Designing a minibinder against a 3D domain-containing protein

The target was a 3D domain-containing protein from Bacillales.

Target sequence: MQSAGTDFNKPNCTKRGKMTSRSSVKAVGGHKRRSRTIRTMKVTATGYTAGVESTGKRPGHPLYGITYSGVKVKRAEVSTVAADTSVFPIGTLLYIPGYGYGIVADTGSAIKGKRIDLYFDTIGQVYREWGKKTVNIQVLKLGEGRLSQSEFNKLNRAVHAEKGIPQFYLES

Starting binder sequence: MSEEEFARRLVRALRELLRDVKAAGSEAEIRRVLRRLKEEYPEFREFGLEEFSKEYLIAFAEMSIERLEAMIARMQ

A model of the two together, with the target as the first chain:
Amino acid sequence: MQSAGTDFNKPNCTKRGKMTSRSSVKAVGGHKRRSRTIRTMKVTATGYTAGVESTGKRPGHPLYGITYSGVKVKRAEVSTVAADTSVFPIGTLLYIPGYGYGIVADTGSAIKGKRIDLYFDTIGQVYREWGKKTVNIQVLKLGEGRLSQSEFNKLNRAVHAEKGIPQFYLES
Amino acid sequence: MSEEEFARRLVRALRELLRDVKAAGSEAEIRRVLRRLKEEYPEFREFGLEEFSKEYLIAFAEMSIERLEAMIARMQ
């Protein structure tokens, strides 16, 4: 597992123009800004693959392995995960004990409420390594509702190089 | 085949798998169930299901059915 707390360029070309991390974690005035307060939430976490059993798509389908946000599924330093975007907006960065860092890139018709779906490369990994668990995740940064492939790739390179989430990525 | 028709076909296969694995009383019976599944539904040949315990096969089928049925419901 990687450690947190290293520097990184912002993942989105567009400025977020957001609140400070002082006093309250709840935004007033309509902006969800990055927060210095880590929120812990209890969720049900399952696993999925790009395969037909999870997605109904065969290899060769134009959208095979493409998440709702448009990025390709990946198991890496920061993995793509699926969530209910009304609870965890696209781009939300999580720490998931036993799995690692995940960024919300995807949705699922069955993935609603306090439930997330963790990407794995193979079905064997899903069922031998993970199964179905209730875990306390850390919400490290709420997403702004979008995530590009370029931003995702840059975050992964930074996390790999720094062995943790860059501090500037977590700050406003 | 439409995306909905394909998803419904997969659900049928998984419901057969779930039912038959739950009823199986031996590993030999489970192997026969998996052989029949792969013969009728080539989509499942690559999954290495023979390596799974009975418990994991049940979990696999249940979670896959849940996902696919939710997808089918949204197509309507």
């Amino acid at each position: 597992m990687q450690s947190a707390g290293t520097d990184f360029n912002k993942p989105n070309c567009t400025k977020r123009g957001k609140m400070t991390s002082r006093s309250s974690v709840k935004a007033v005035g309509g902006h969800k800004r990055r927060s210095r307060t880590i929120r812990t939430m209890k969720v049900t976490a399952t696993g999925y693959t790009a395969g037909v059993e999870s997605t109904g798509k065969r290899p060769g389908h134009p959208l095979y392995g493409i998440t709702y946000s448009g990025v390709k599924v990946k198991r890496a330093e920061v993995s793509t995960v699926a969530a209910d975007t009304s609870v965890f907006p696209i781009g939300t960065l999580l720490y998931i004990p036993g799995y690692g860092y995940g960024i919300v890139a995807d949705t699922g018709s069955a993935i609603k409420g306090k439930r997330i779906d963790l990407y794995f490369d193979t079905i064997g990994q899903v069922y031998r390594e993970w199964g179905k668990k209730t875990v306390n995740i850390q919400v490290l940064k709420l997403g702004e509702g979008r995530l590009s492939q370029s931003e995702f790739n840059k975050l992964n390179r930074a996390v790999h190089a720094e062995k943790g989430i860059p501090q500037f990525y977590l700050e406003s | 085949m439409s995306e909905e028709e394909f998803a419904r076909r997969l659900v049928r296969a998984l419901r057969e798998l779930l039912r038959d694995v739950k009823a199986a009383g031996s590993e030999a019976e489970i192997r026969r169930v998996l052989r029949r599944l792969k013969e009728e539904y080539p989509e499942f040949r690559e999954f290495g299901l023979e390596e799974f315990s009975k418990e994991y096969l049940i979990a696999f089928a249940e979670m896959s059915i849940e996902r696919l049925e939710a997808m089918i419901a949204r197509m309507q």

Every structure and effect described here came from computational prediction, and none was measured.

What L10M did in trial 1 was reduce predicted binding. Leu10, in the binder's first helix, had rested against Val52 in a target helix, but the methionine variant could not be placed reliably on the target. Both side chains are hydrophobic, so the shorter, branched leucine may simply have fitted the valine better. Leucine stayed.

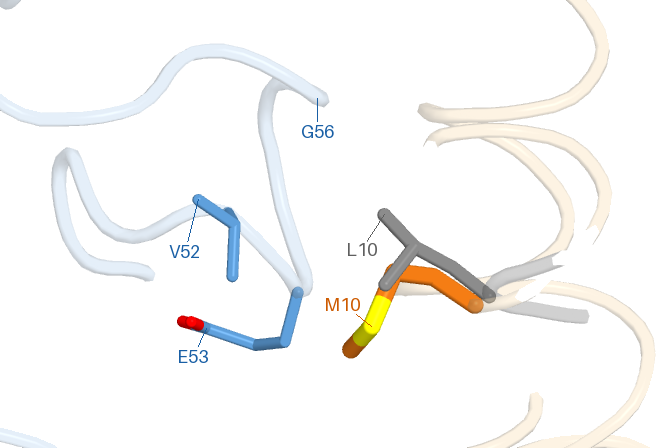
L10M near the target's Val52, Glu53 and Gly56, with the old side chain in gray, the new one in orange and target residues in blue. The close-ups each come from a single predicted structure, whose polar contacts are dashed; a bond that most other predictions lack is treated as absent in the text.

Trial 2 tested E66W, and the predicted verdict was strongly destabilizing for binding. Glu66, in the binder's fourth helix, had lain against the target's Ala110 and formed a salt bridge with its Arg115. The variant's position was uncertain, but tryptophan is bulky and has no charge with which to keep that bridge. The change was dropped.

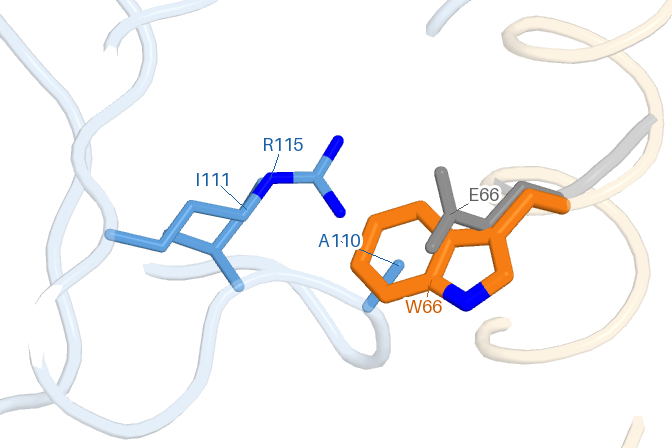
E66W laid onto the earlier design's pose, with the target's Ala110, Ile111 and Arg115.

In trial 3, E51D yielded a binder predicted to grip the target about as firmly as the best design so far, still the starting sequence. Glu51, in a binder loop, only grazed the target's Arg128, and aspartate did the same. Shortening so marginal a side chain while keeping its charge apparently mattered little, and the change was not kept.

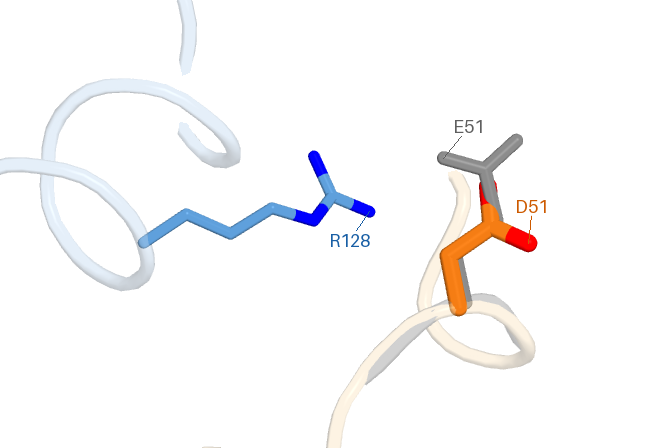
E51D beside the target's Arg128.

With E51R, in trial 4, the target was expected to be held much more weakly. No dependable placement emerged, and the change was rejected. Reversing the charge of this binder residue may have set up repulsion with the target's Arg128, a reminder that even a faint contact can restrict which residues are acceptable.

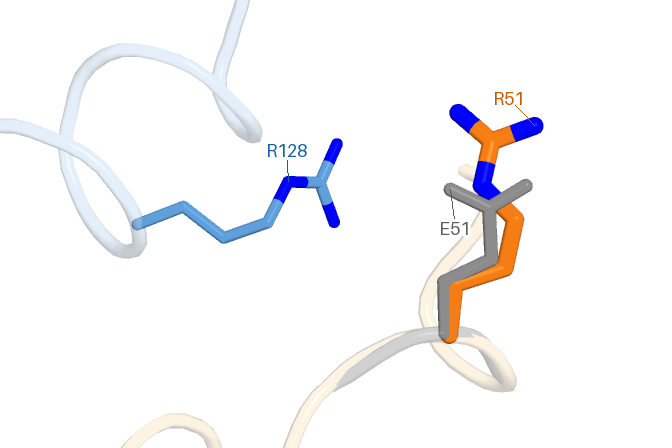
E51R superimposed on the earlier design's pose, beside the target's Arg128.

The effect of E66L in trial 5 was to lower predicted binding, and the binder's placement again became doubtful. Leucine could in principle cover the target's Ala110, but it cannot pair with Arg115. With two uncharged replacements having fared poorly, the salt bridge looked like the valuable part of the binder's Glu66, which was retained.

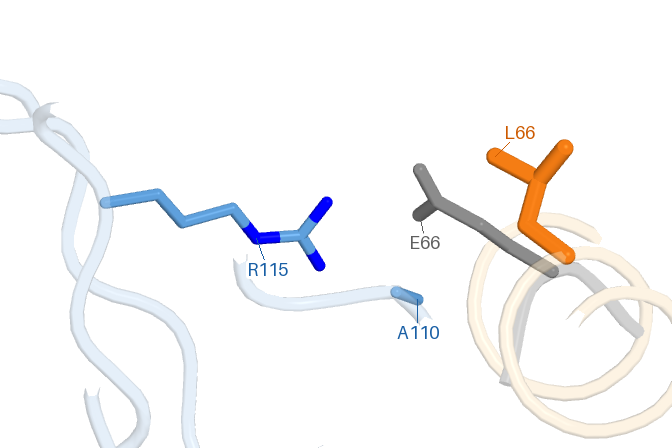
E66L laid onto the earlier design's pose, with the target's Ala110 and Arg115.

For trial 6 the change was E3H, and the computed verdict was destabilizing for binding. Glu3, in the binder's first helix, had only brushed His61 in a target loop, and the variant gave no trustworthy arrangement. Losing the negative charge might have mattered, but so light a contact does not explain the result. Glutamate stayed.

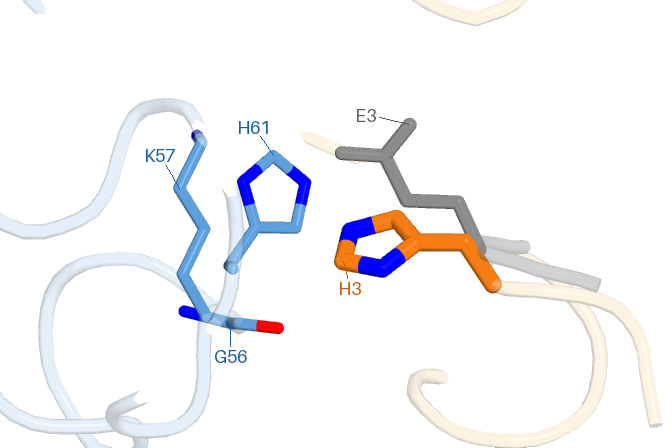
E3H superimposed on the earlier design's pose, near the target's Gly56, Lys57 and His61.

Trial 7 combined E3M, E51N and F52S, giving a binder predicted to grip far less firmly than the best design so far. Its position could not be established, and all three changes were discarded. The binder's Glu3 and Glu51 had made only glancing contacts, whereas its loop residue Phe52 had nestled against the target's Ile123, Gly124 and Tyr127. A small, polar serine would cover that surface poorly, though the trial could not assign blame to any one change.

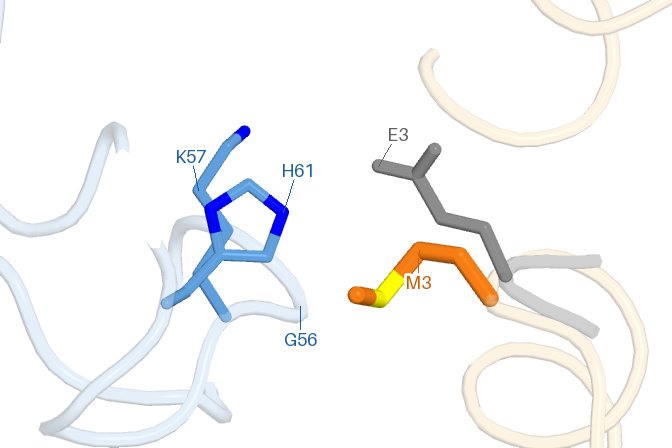
E3M laid onto the earlier design's pose, near the target's Gly56, Lys57 and His61.

Had F47V, S64Q and A70Q been adopted from trial 8, the modelled hold on the target would have been weaker. Phe47, in the binder's third helix, had leaned on the target's Glu53 and Ile123. In the binder's fourth helix, Ser64 had hydrogen-bonded to the backbone of that same Glu53, and Ala70 had sat against the target's Ser109 and Ala110. Valine might leave a gap and the glutamines might crowd close contacts, but the variant had no reliable placement and the effects could not be separated.

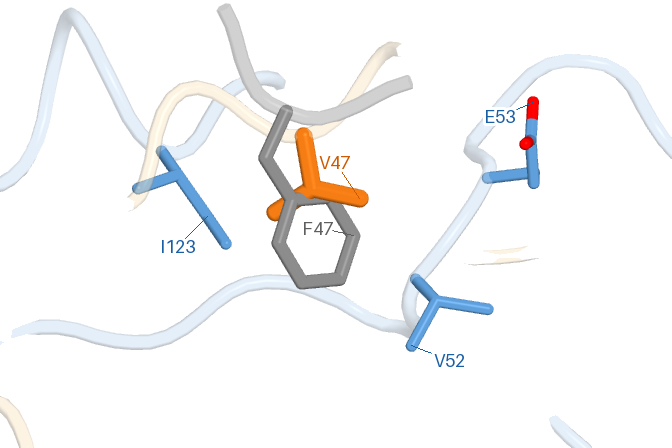
F47V with the target's Val52, Glu53 and Ile123.

What M63I did in trial 9 was weaken predicted binding. Met63, in the binder's fourth helix, had reached both Thr46 in a target strand and Tyr127 in a target helix. The variant's position was unclear, but isoleucine is shorter and branches next to the backbone, so it may have been unable to span the two. Methionine was kept.

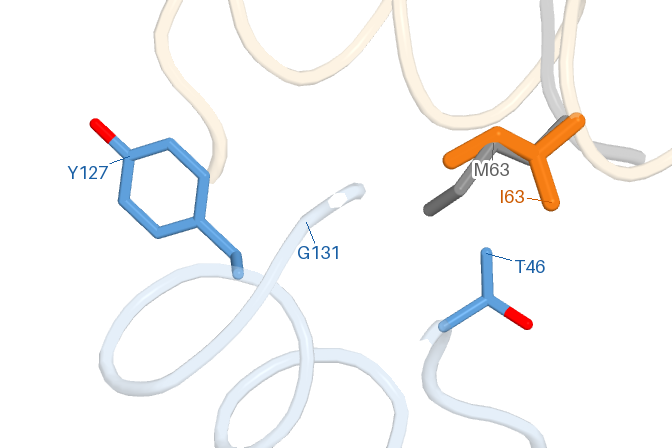
M63I with the target's Thr46, Tyr127 and Gly131.

Trial 10 brought together F6Y, A7R and E51D, and the predicted verdict was strongly stabilizing for binding. In the binder's first helix, Phe6 had contacted the target's Val52, Gly56 and Arg58, and tyrosine kept Val52 and Arg58. The binder's Ala7 had made no consistent contact, while arginine just reached the target's Thr55 and Gly56. Its Asp51 no longer touched the target steadily.

Since E51D alone had been neutral, the first-helix changes were the likelier source, but neither was isolated, and these small shifts hardly explain so large a gain. All three were carried forward in the new best design so far.

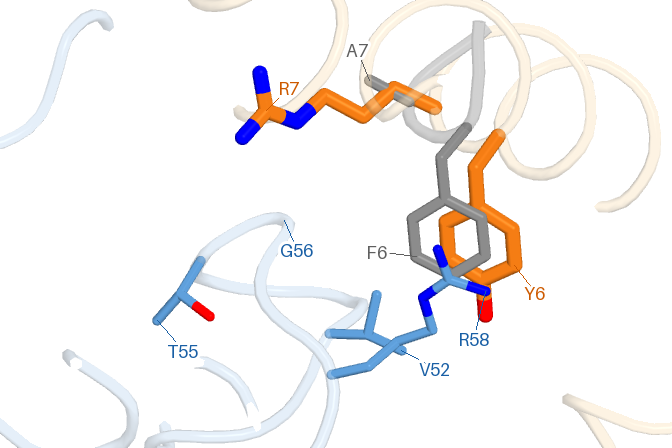
F6Y and A7R with the target's Val52, Thr55, Gly56 and Arg58.

In trial 11, R7Y yielded a binder expected to grip much less firmly than that design, with no convincing placement. The binder's Arg7 had only skimmed the target's Thr55 and Gly56. A rigid ring may have suited this spot less well than a flexible, charged chain, although the contacts leave the size of the loss unexplained. Arginine remained.

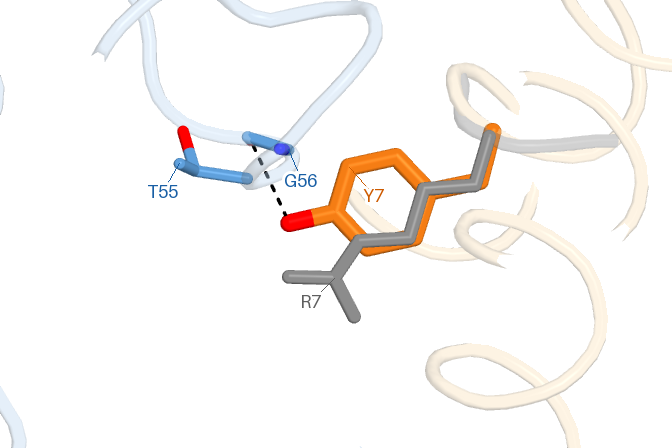
R7Y beside the target's Thr55 and Gly56.

With Y56Q, in trial 12, the target was predicted to be held much more tightly. In the best design so far, Tyr56 of the binder's fourth helix had touched only the target's Tyr127, whereas glutamine lay against both Tyr127 and Arg128. A slimmer polar side chain may have settled more easily beside those two large residues. The change was adopted.

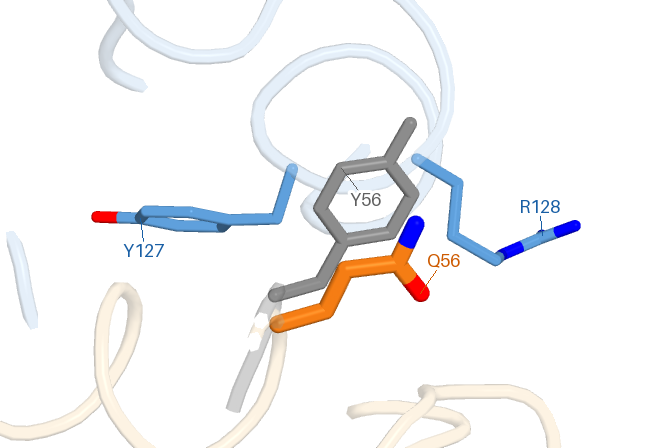
Y56Q with the target's Tyr127 and Arg128.

What Y6E did in trial 13 was boost predicted binding. The binder's Tyr6 had rested on the target's Val52 and Arg58. Glutamate gave up the valine but formed a salt bridge with Arg58, and the binder's Glu43, in the third helix, now paired with that arginine too. The binder's Arg9 also came close to it, a potential repulsion that the new attractions presumably outweighed. This variant became the best design so far.

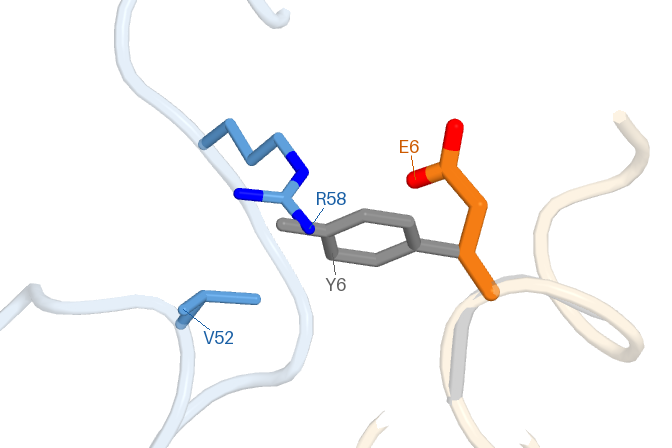
Y6E with the target's Val52 and Arg58.

Trial 14 tested F60I, and the computed verdict was strongly destabilizing for binding. Phe60, in the binder's fourth helix, had contacted the target's Glu53, Ile123 and Tyr127, linking two target helices. The variant could not be positioned with confidence. Isoleucine preserves hydrophobicity, so the breadth and flatness of the ring probably mattered, and phenylalanine stayed.

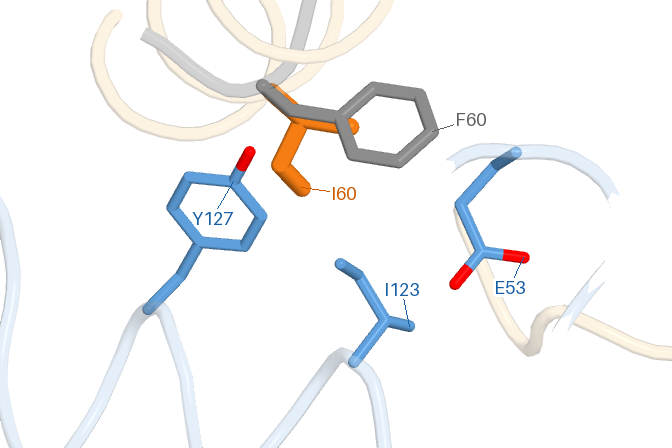
F60I with the target's Glu53, Ile123 and Tyr127.

In trial 15, R67F gave a binder predicted to grip far less firmly than the best design so far. Arg67, in the binder's fourth helix, had formed a salt bridge with the target's Asp117, hydrogen-bonded to the backbone of its Gly47 and lain along its Tyr48 and Ser54. Phenylalanine would remove a like-charge approach to the target's Arg115, but it can supply neither polar bond, which probably cost much more. The variant's placement was unreliable, and arginine was retained.

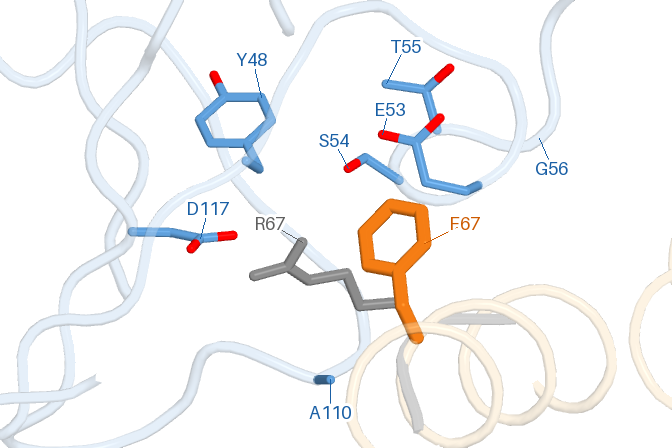
R67F laid onto the earlier design's pose, with target residues including Tyr48, Ser54 and Asp117.

Had L10A been adopted from trial 16, the modelled hold on the target would have been much weaker. Alanine scarcely reached the target's Val52, on which the binder's Leu10 had rested. Nearby, the binder's Glu3 traded a hydrogen bond to the target's His61 for a salt bridge with its Lys57. The binder's Arg7 gained a hydrogen bond to the backbone of the target's Thr55 but also approached the like-charged Lys57. These shifts apparently did not make up for the lost packing. Taken with L10M, the result suggested that this position needed both the size and the shape of leucine.

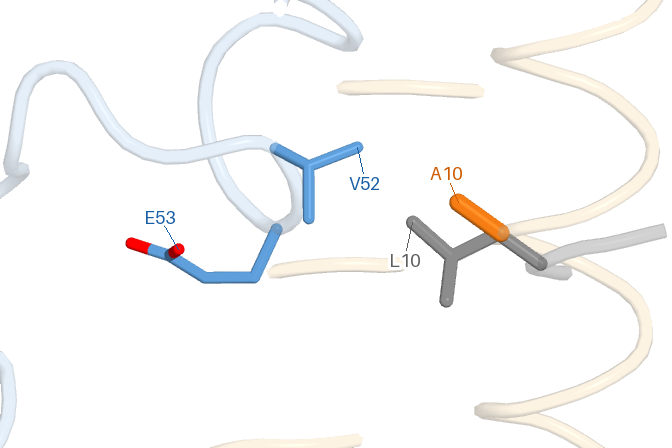
L10A with the target's Val52 and Glu53.

The best design overall was the one from trial 13, which differed from the start by F6E, A7R, E51D and Y56Q. It had a confidently modelled interface and was predicted to bind far better than the starting design.

Final binder sequence: MSEEEERRRLVRALRELLRDVKAAGSEAEIRRVLRRLKEEYPEFREFGLEDFSKEQLIAFAEMSIERLEAMIARMQ

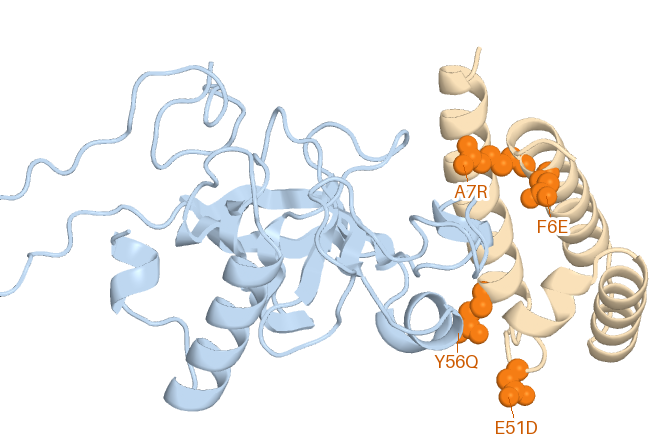
The whole final complex, with the target in pale blue, the binder in pale orange and the side chains that differ from the start as orange spheres.

For this target, the predictions favored well-fitted hydrophobic side chains on the binder: Leu10 against the target's Val52, Met63 across its Thr46 and Tyr127, and Phe60 against its Glu53, Ile123 and Tyr127. The binder's Phe47 and Phe52 extended that surface, and its small Ser64 and Ala70 sat close to the target, though these four were only changed in combinations.

Around this core, the predictions favored complementary charges, with the binder's Arg67 facing the target's Asp117, Glu66 facing Arg115, and Glu6 and Glu43 facing Arg58. They also preferred glutamine to tyrosine at binder position 56, arginine to tyrosine at 7, and glutamate to histidine at 3. They argued against shrinking or reshaping the hydrophobic contacts, replacing the binder's Glu66 or Arg67 with hydrophobic residues, and putting a positive charge at binder position 51, beside the target's Arg128.